Fitting a nanobody to a helical surface of ribonuclease 3

A protein surface that mixes hydrocarbon with charge poses two problems for a binder. Nonpolar side chains must be covered closely enough to exclude water without crowding, while polar groups that lose their water need new partners. The site considered here, on the RNase III domain of ribonuclease 3 from Pseudomonas putida, is such a surface, made of helices and adjoining loops. The binder is a nanobody (VHH) of 115 residues, with three recognition loops called CDR1, CDR2 and CDR3. All structures and binding outcomes described here come from computation, not measurement.

Target sequence: LAGLERKLGYTFKNQDQMLLALTHRSYAGRNNERLEFLGDAILNFVAGEALFERFPQAREGQLSRLRARLVKGETLARLARGFDLGDYLRLGSGELKSGGFRRESILADALEALIGAIYLDAD

Starting nanobody sequence: QLQLVESGGGLVQAGGSMRLSCAASRNTPLWGVGWHRQAPGKQRELVAKILFAIPSYADSVKGRFTISRDNTKNTVYLQMNSLKVEDTAVYYCAAGFFGKPWNYWGQGTQVTVSS

The two are predicted to dock like this:
């Protein structure tokens, strides 16, 4: 886990939250889905705020489309692969055997969960 | 711990240009990064930031300053053009998850704009 923390540039005060963010529902009932929900909200807020500040003349529809492009699963999965995030995932045996550590949706969801976890762990 | 080191400051004539660099000790692609400045006797103020790859600027520097980021070098830049005496300050590089709060700060680099 220290390797991932170095790549993220963040060191968790509570390692359990980091482990939870990396835990797919196939692995355990206590998993990253709630953290993913929180992370998704944070990501949309941050992207929305940035677009609002950058493009003060853009209409809401335009801002919404730009935000969707920035936070789409393909973009998030690409970022997650840059962290080698698949190497740190906790997957159930069936999901692991089917290559779940490479799957776009699983990687994107885990990255969102990490964002949620960092948010809760940071002051 | 993330460490930030600024460079590129110095003395420049009004109307001139200067580029500041901020070297980060590790990759920060998800982090908000930004430049702040503090003139003598004034509060530190945000000058420019990149948040989720989107730059934004204080009104006082729009059109003159450009923030950019090279993730392959873990470096953030501030290109300052058409410098004014009012831009004289210590410039600080900062980083934080979403920029709220700014958890990590550099030591600062002095920029002095002479008339």
């Amino acid at each position: 886990l220290a390797g991932l923390e170095r790549k993220l540039g963040y060191t968790f005060k509570n390692q359990d939250q980091m482990l939870l963010a990396l835990t797919h529902r196939s692995y355990a009932g206590r998993n990253n889905e709630r953290l993913e929900f929180l992370g998704d909200a944070i990501l949309n807020f941050v992207a929305g705020e940035a677009l609002f500040e950058r493009f003060p003349q853009a209409r809401e529809g335009q801002l919404s489309r730009l935000r969707a492009r920035l936070v789409k699963g393909e973009t998030l999965a690409r970022l997650a692969r840059g962290f080698d995030l698949g190497d740190y995932l906790r997957l159930g045996s069936g999901e692991l055997k089917s290559g779940g550590f490479r799957r776009e949706s699983i990687l994107a969801d885990a990255l969102e969960a990490l964002i949620g976890a960092i948010y809760l762990d940071a002051d | 711990q993330l460490q930030l080191v600024e460079s590129g400051g110095g003395l420049v004539q009004a109307g001139g240009s200067m580029r500041l660099s901020c070297a980060a000790s590790r990759n920060t692609p998800l982090w908000g990064v930004g430049w702040h400045r503090q003139a003598p006797g004034k509060q530190r103020e945000l000058v420019a930031k990149i948040l989720f790859a989107i730059p934004s600027y204080a009104d006082s520097v729009k059109g003159r300053f450009t923030i950019s980021r090279d993730n392959t070098k873990n470096t953030v830049y501030l290109q300052m053009n058409s410098l004014k005496v009012e831009d004289t300050a210590v410039y600080y590089c900062a980083a934080g998850f979403f920029g709220k709060p700014w958890n990590y700060w550099g030591q600062g680099t002095q920029v002095t704009v002479s008339s």

Residues are numbered sequentially along each chain, not by an antibody convention. Each step makes one or more replacements in the incumbent, the best design so far, and is judged against it. The first incumbent is the starting nanobody, which cannot be placed on the target with confidence.

Step 1. Against the target, F98L makes for a binder predicted to be essentially unchanged. The replacement trades an aromatic ring in CDR3 for a smaller, branched hydrocarbon. Neither version has a dependable position on the target, so there are no contacts to compare. Phe98 stays.

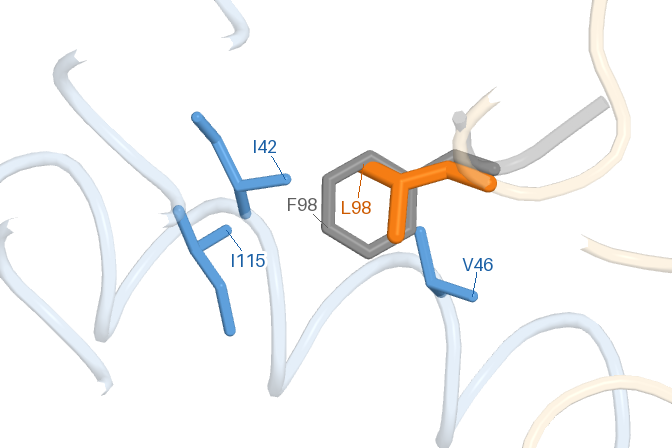
F98L is shown near target Ile42, Val46 and Ile115, with the old side chain in gray, the new one in orange and target residues in blue. Dashes in these pictures mark polar contacts in a single prediction; only those that persist from model to model count as bonds in the text.

Step 2. W31L has no appreciable effect on predicted binding. This CDR1 position loses its large indole ring, and with it a hydrogen bond donor, but remains nonpolar. The nanobody's placement is as uncertain as before, and Trp31 is retained.

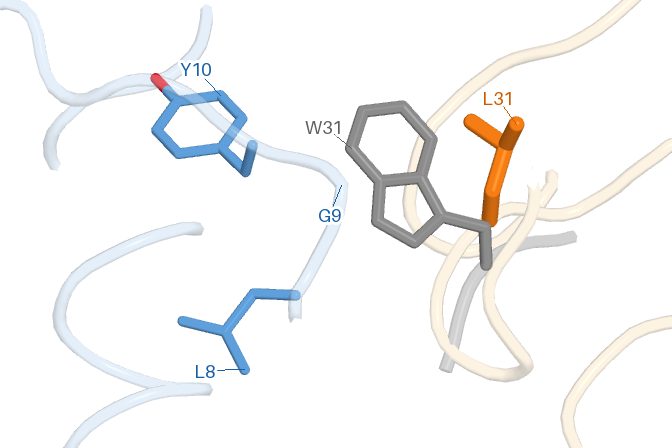
W31L is shown with target Leu8, Gly9 and Tyr10.

Step 3. The K100Y variant's predicted affinity stays about level with the incumbent's. A flexible, positively charged side chain in CDR3 gives way to a neutral aromatic one. Tyrosine offers a broad face for packing, but no reliable complex emerges, and the replacement is dropped.

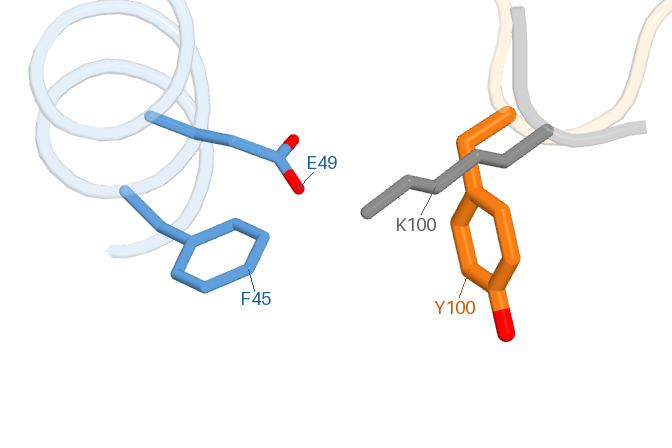
K100Y is shown with target Phe45 and Glu49.

Step 4. Here N27S keeps computed binding roughly steady. Serine shortens this CDR1 side chain while preserving its ability to form hydrogen bonds. No partner can be assigned to either residue while the binding geometry is unsettled. Asn27 remains.

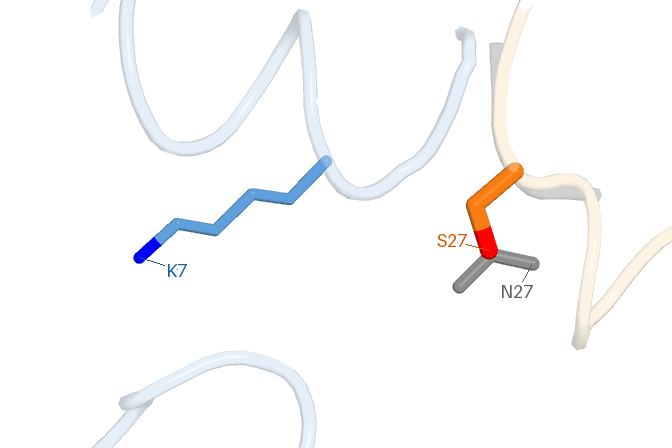
N27S is shown with target Lys7.

Step 5. Together, F52V and K100L are expected to weaken the complex with the target. The first shrinks a nonpolar side chain in CDR2, and the second removes a charge from CDR3. With no trustworthy structure before or after, contacts cannot explain the loss, and neither replacement can be blamed alone. Both are discarded.

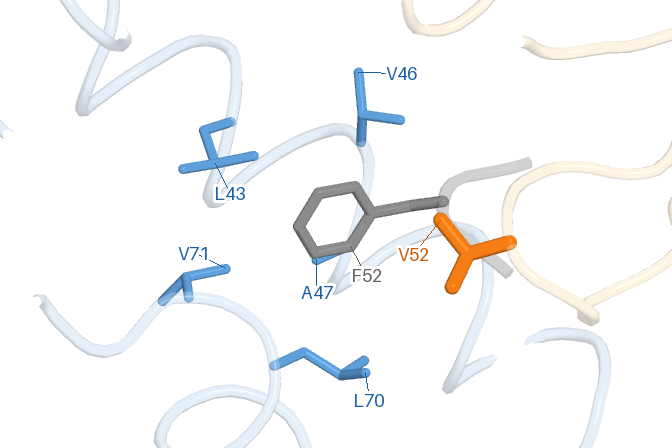
F52V is shown with target Leu43, Val46, Ala47, Leu70 and Val71.

Step 6. Against the target, K49Y with L51Y makes for a worse predicted binder. Two bulky rings enter CDR2 close together, and a positive charge leaves. Either crowding or the missing charge could matter, but the complex is too poorly defined to tell. The starting design remains the incumbent.

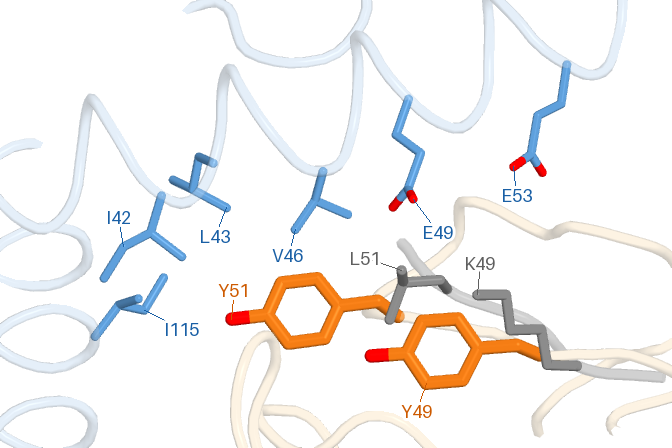
K49Y and L51Y are shown with target Ile42, Leu43, Val46, Glu49, Glu53 and Ile115.

Step 7. W31L combined with W102F probably weakens predicted binding. Tryptophans in CDR1 and CDR3 both become smaller nonpolar residues. Because W31L alone is neutral in step 2, suspicion falls on W102F or on the combination, although the loss is uncertain and there are no reliable contacts to account for it. Both tryptophans stay.

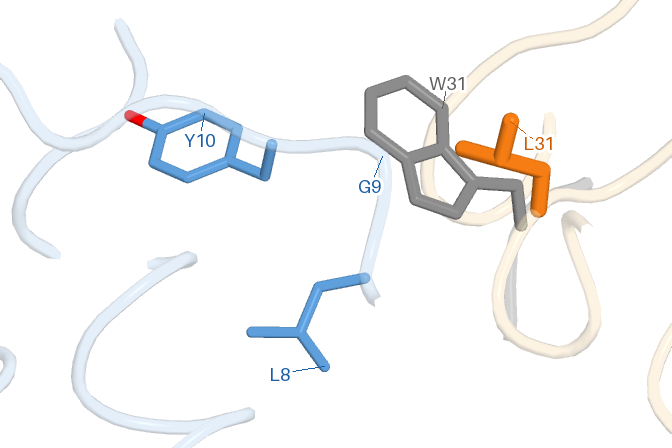
W31L is shown beside target Leu8, Gly9 and Tyr10.

Step 8. With W31M and F52L, the variant's modelled affinity stays near that of the incumbent. Aromatic rings in CDR1 and CDR2 give way to smaller side chains that are still hydrophobic. The nanobody again finds no convincing orientation, and the pair is not carried forward.

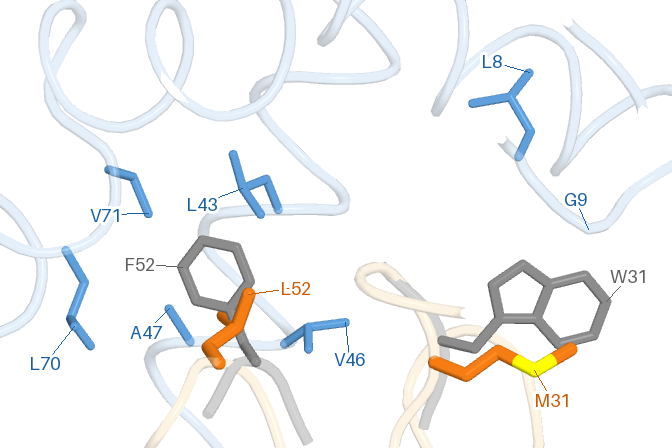
W31M and F52L are shown with target residues including Leu8, Gly9, Leu43, Val46 and Leu70.

Step 9. Here L51A raises predicted binding greatly. The nanobody now takes a definite position, in which its Ala51, in CDR2, only grazes target Val46 and Ala50. So light a contact is unlikely to supply the gain directly. A more plausible inference is that leucine holds the loop away from the target helix, whereas a methyl group lets it approach. In this complex, binder Phe52 rests against target Leu43 and Leu70, and binder Phe98 against target Leu43, Val46 and Ile115. The variant becomes the incumbent.

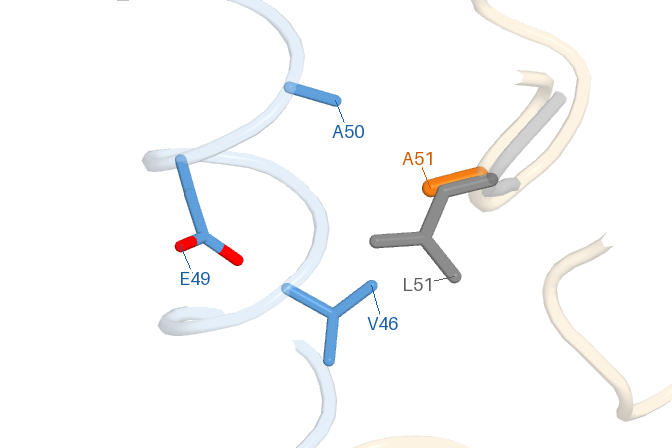
L51A is shown with target Val46, Glu49 and Ala50.

Step 10. Note that A51I is expected to weaken the complex with the target. Isoleucine presses on target Ala50, which alanine merely brushes, and the nanobody shifts. Binder Pro29 leaves target Phe83, binder Ser56 leaves target Glu53, and binder Lys100 loses its hydrogen bond to the backbone of target Tyr119. Binder Trp31 gains packing on target Lys7 and a hydrogen bond to the backbone of target Leu8, but binder Arg26 comes near the like charge of target Arg6. As with leucine, bulk at position 51 appears to disturb the wider fit. Ala51 stays.

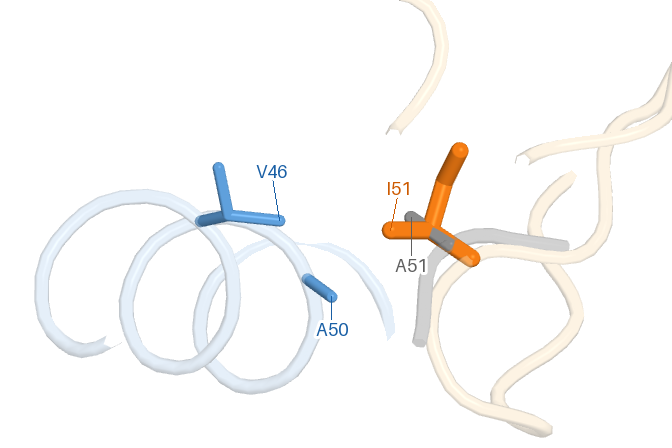
A51I is shown with target Val46 and Ala50.

Step 11. Against the target, I54V with S56V makes for a better predicted binder. In CDR2, Val54 keeps isoleucine's contacts with target Ala50, Leu51 and Arg54 but gives up target Leu70. Binder Ser56 lies against target Glu53, and valine there also covers target Ala50. Between the replacements, binder Pro55 gains a backbone hydrogen bond to target Arg54. The compact valines may seat the loop more snugly along the helix, though their separate contributions are unknown. Both are carried forward.

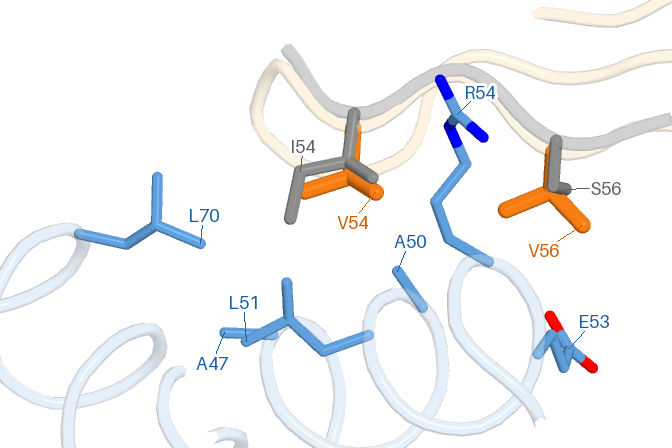
I54V and S56V are shown with target Ala47, Ala50, Leu51, Glu53, Arg54 and Leu70.

Step 12. L30F together with V56S weakens predicted binding severely. In the incumbent, Leu30 of CDR1 meets target Phe83, and Val56 of CDR2 meets target Ala50 and Glu53. The variant can no longer be placed reliably. Serine at position 56 is compatible with a defined complex in step 9, which suggests that the larger ring at position 30 contributes to the damage. That serine is accompanied by binder Ile54, however, so the comparison is imperfect. Neither replacement is kept.

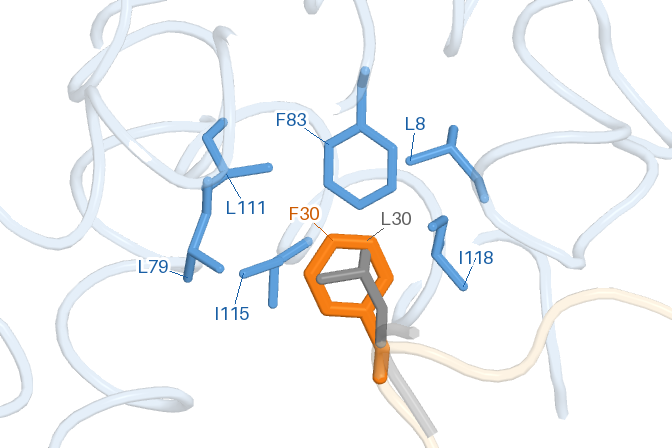
L30F is shown with target Leu8, Leu79, Phe83, Leu111, Ile115 and Ile118.

Step 13. The V56K variant's predicted affinity sinks far below the incumbent's. Valine's packing on target Ala50 and Glu53 gives way to a complex with no dependable geometry. Lysine might seem a natural partner for the glutamate, but the next target residue is the positively charged Arg54. Repulsion, excess length or the cost of partly burying a charge could each outweigh a possible salt bridge. Val56 stays.

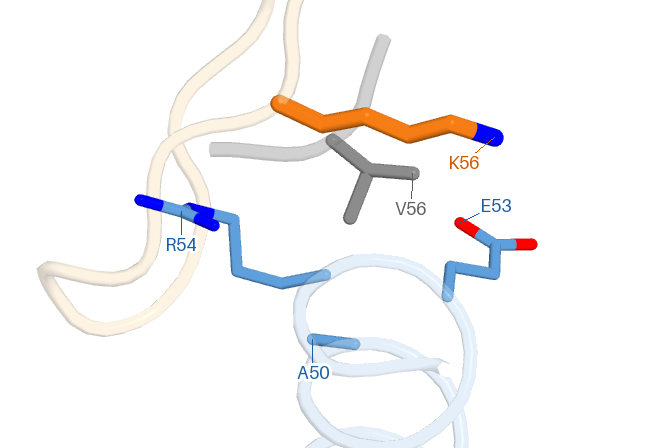
V56K is shown with target Ala50, Glu53 and Arg54.

Step 14. Here L30I and K100W lower computed binding sharply. Beforehand, binder Leu30 touches target Phe83, while binder Lys100 forms hydrogen bonds to the backbone of target Tyr119 and Ala122 and lies against target Tyr119 and Asp123. Afterward, the nanobody's position is unresolved. Isoleucine branches closer to the backbone than leucine, and a rigid indole is unlikely to reproduce the bonds of a flexible lysine, so either change could be responsible. The incumbent stands.

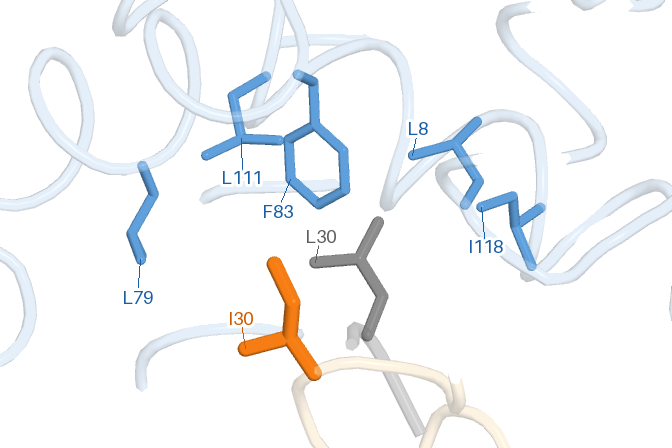
L30I is shown with target Leu8, Leu79, Phe83, Leu111 and Ile118.

Step 15. F52L and F98Y together are expected to strengthen the complex with the target. In CDR2, Leu52 keeps target Leu43 and exchanges target Leu70 for Val46 and Ala47. In CDR3, Tyr98 keeps target Leu43 and Val46 but releases target Ile115, which binder Leu30 now contacts. Binder Lys100 adds packing on target Ala122, while binder Trp31 loses a hydrogen bond to the backbone of target Gly9. The new hydroxyl has no evident target partner, so redistributed packing is the likelier explanation. Neither replacement is tested alone, and both enter the incumbent. The neutral result with F52L in step 8 comes from a different pairing, made while the binder still carries Leu51.

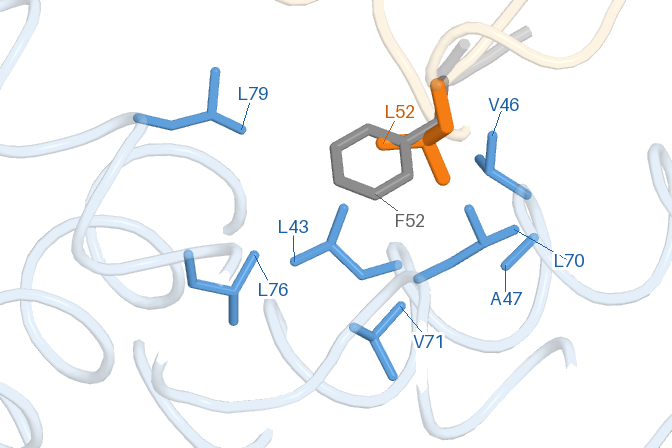
F52L is shown with target residues including Leu43, Val46, Ala47 and Leu70.

Step 16. Against the target, R26H makes for a slightly worse predicted binder. Histidine at this CDR1 position lies against target Gly9, just as arginine does. Elsewhere, binder Asn103 gains a hydrogen bond to the backbone of target Asp123, and binder Val56 loses a contact that it makes with target Arg54 in the incumbent. These distant changes do not clearly explain the small loss. Arg26 is retained.

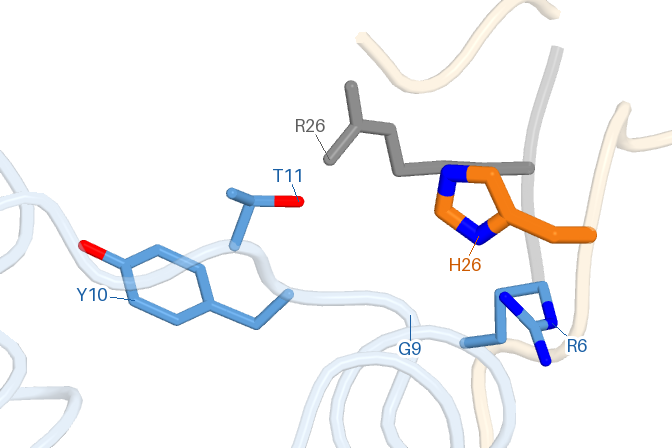
R26H is shown with target Arg6, Gly9, Tyr10 and Thr11.

Step 17. V33L improves predicted binding slightly. Neither valine nor leucine at this CDR1 position makes lasting contact with the target, but binder Arg26 gains a hydrogen bond to target Thr11. The effect is presumably indirect, perhaps through packing within the nanobody that adjusts the loop. Leu33 is carried forward.

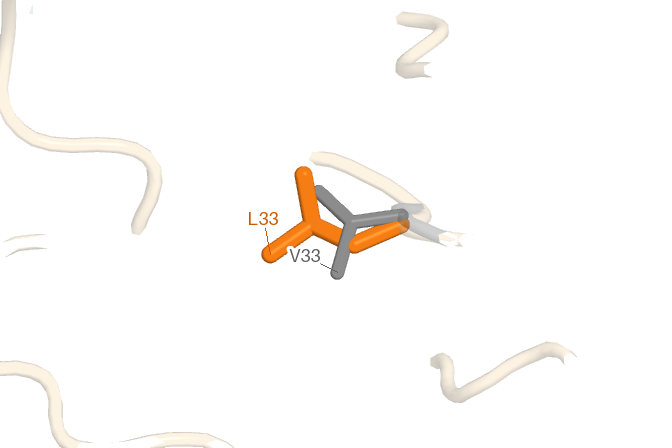
V33L is shown, with no target residue near enough to be drawn.

The best design overall is the product of step 17. It carries V33L, L51A, F52L, I54V, S56V and F98Y, has a confidently modelled interface, and is predicted to bind far better than the starting nanobody.

Final nanobody sequence: QLQLVESGGGLVQAGGSMRLSCAASRNTPLWGLGWHRQAPGKQRELVAKIALAVPVYADSVKGRFTISRDNTKNTVYLQMNSLKVEDTAVYYCAAGFYGKPWNYWGQGTQVTVSS

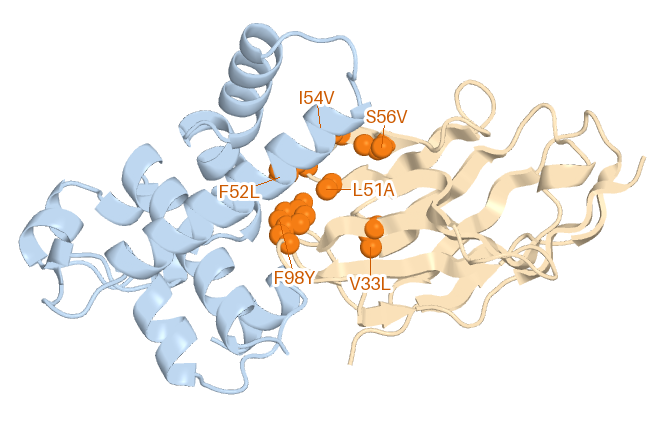
The whole final complex is shown with the target in pale blue, the binder in pale orange and the side chains that differ from the start as orange spheres.

Above all, the predictions favor a CDR2 that can lie close to the target helix running through Val46 and Ala50. This calls for a small residue, alanine, at binder position 51, with modest aliphatic side chains nearby. In the final complex, binder Leu52 covers target Leu43, Val46 and Ala47; binder Val54 reaches target Ala50, Leu51, Arg54 and, once again, Leu70; and binder Val56 lies against target Ala50, Glu53 and Arg54. The charged groups find their partners elsewhere in the loop: target Glu53 forms a salt bridge with binder Lys49, and target Arg54 a backbone hydrogen bond with binder Pro55.

In CDR3, the favored design uses aromatic rings for nonpolar packing, with Phe97 on target Ile115 and Ile118 and Tyr98 on target Leu43 and Val46. It keeps Lys100 for hydrogen bonds to the backbone of target Tyr119 and Ala122. In CDR1, Pro29 rests on target Leu8 and Phe83, and Leu30 on target Ile115. The same loop supplies a polar edge, where Arg26 bonds to target Thr11 and Asn27 to the backbone of target Arg6 and Lys7. Several of these roles rest on modelled contacts alone, since binder Pro29, Pro55 and Phe97 are never varied.

The predictions argue against a larger side chain at binder position 51, against lysine at 56 and, mildly, against histidine at 26. They also counsel caution in replacing binder Leu30 or Lys100, although those losses come only from paired replacements. On this surface they favor a close, uncrowded fit, with compact hydrocarbon along the helix and polar groups placed where they have partners.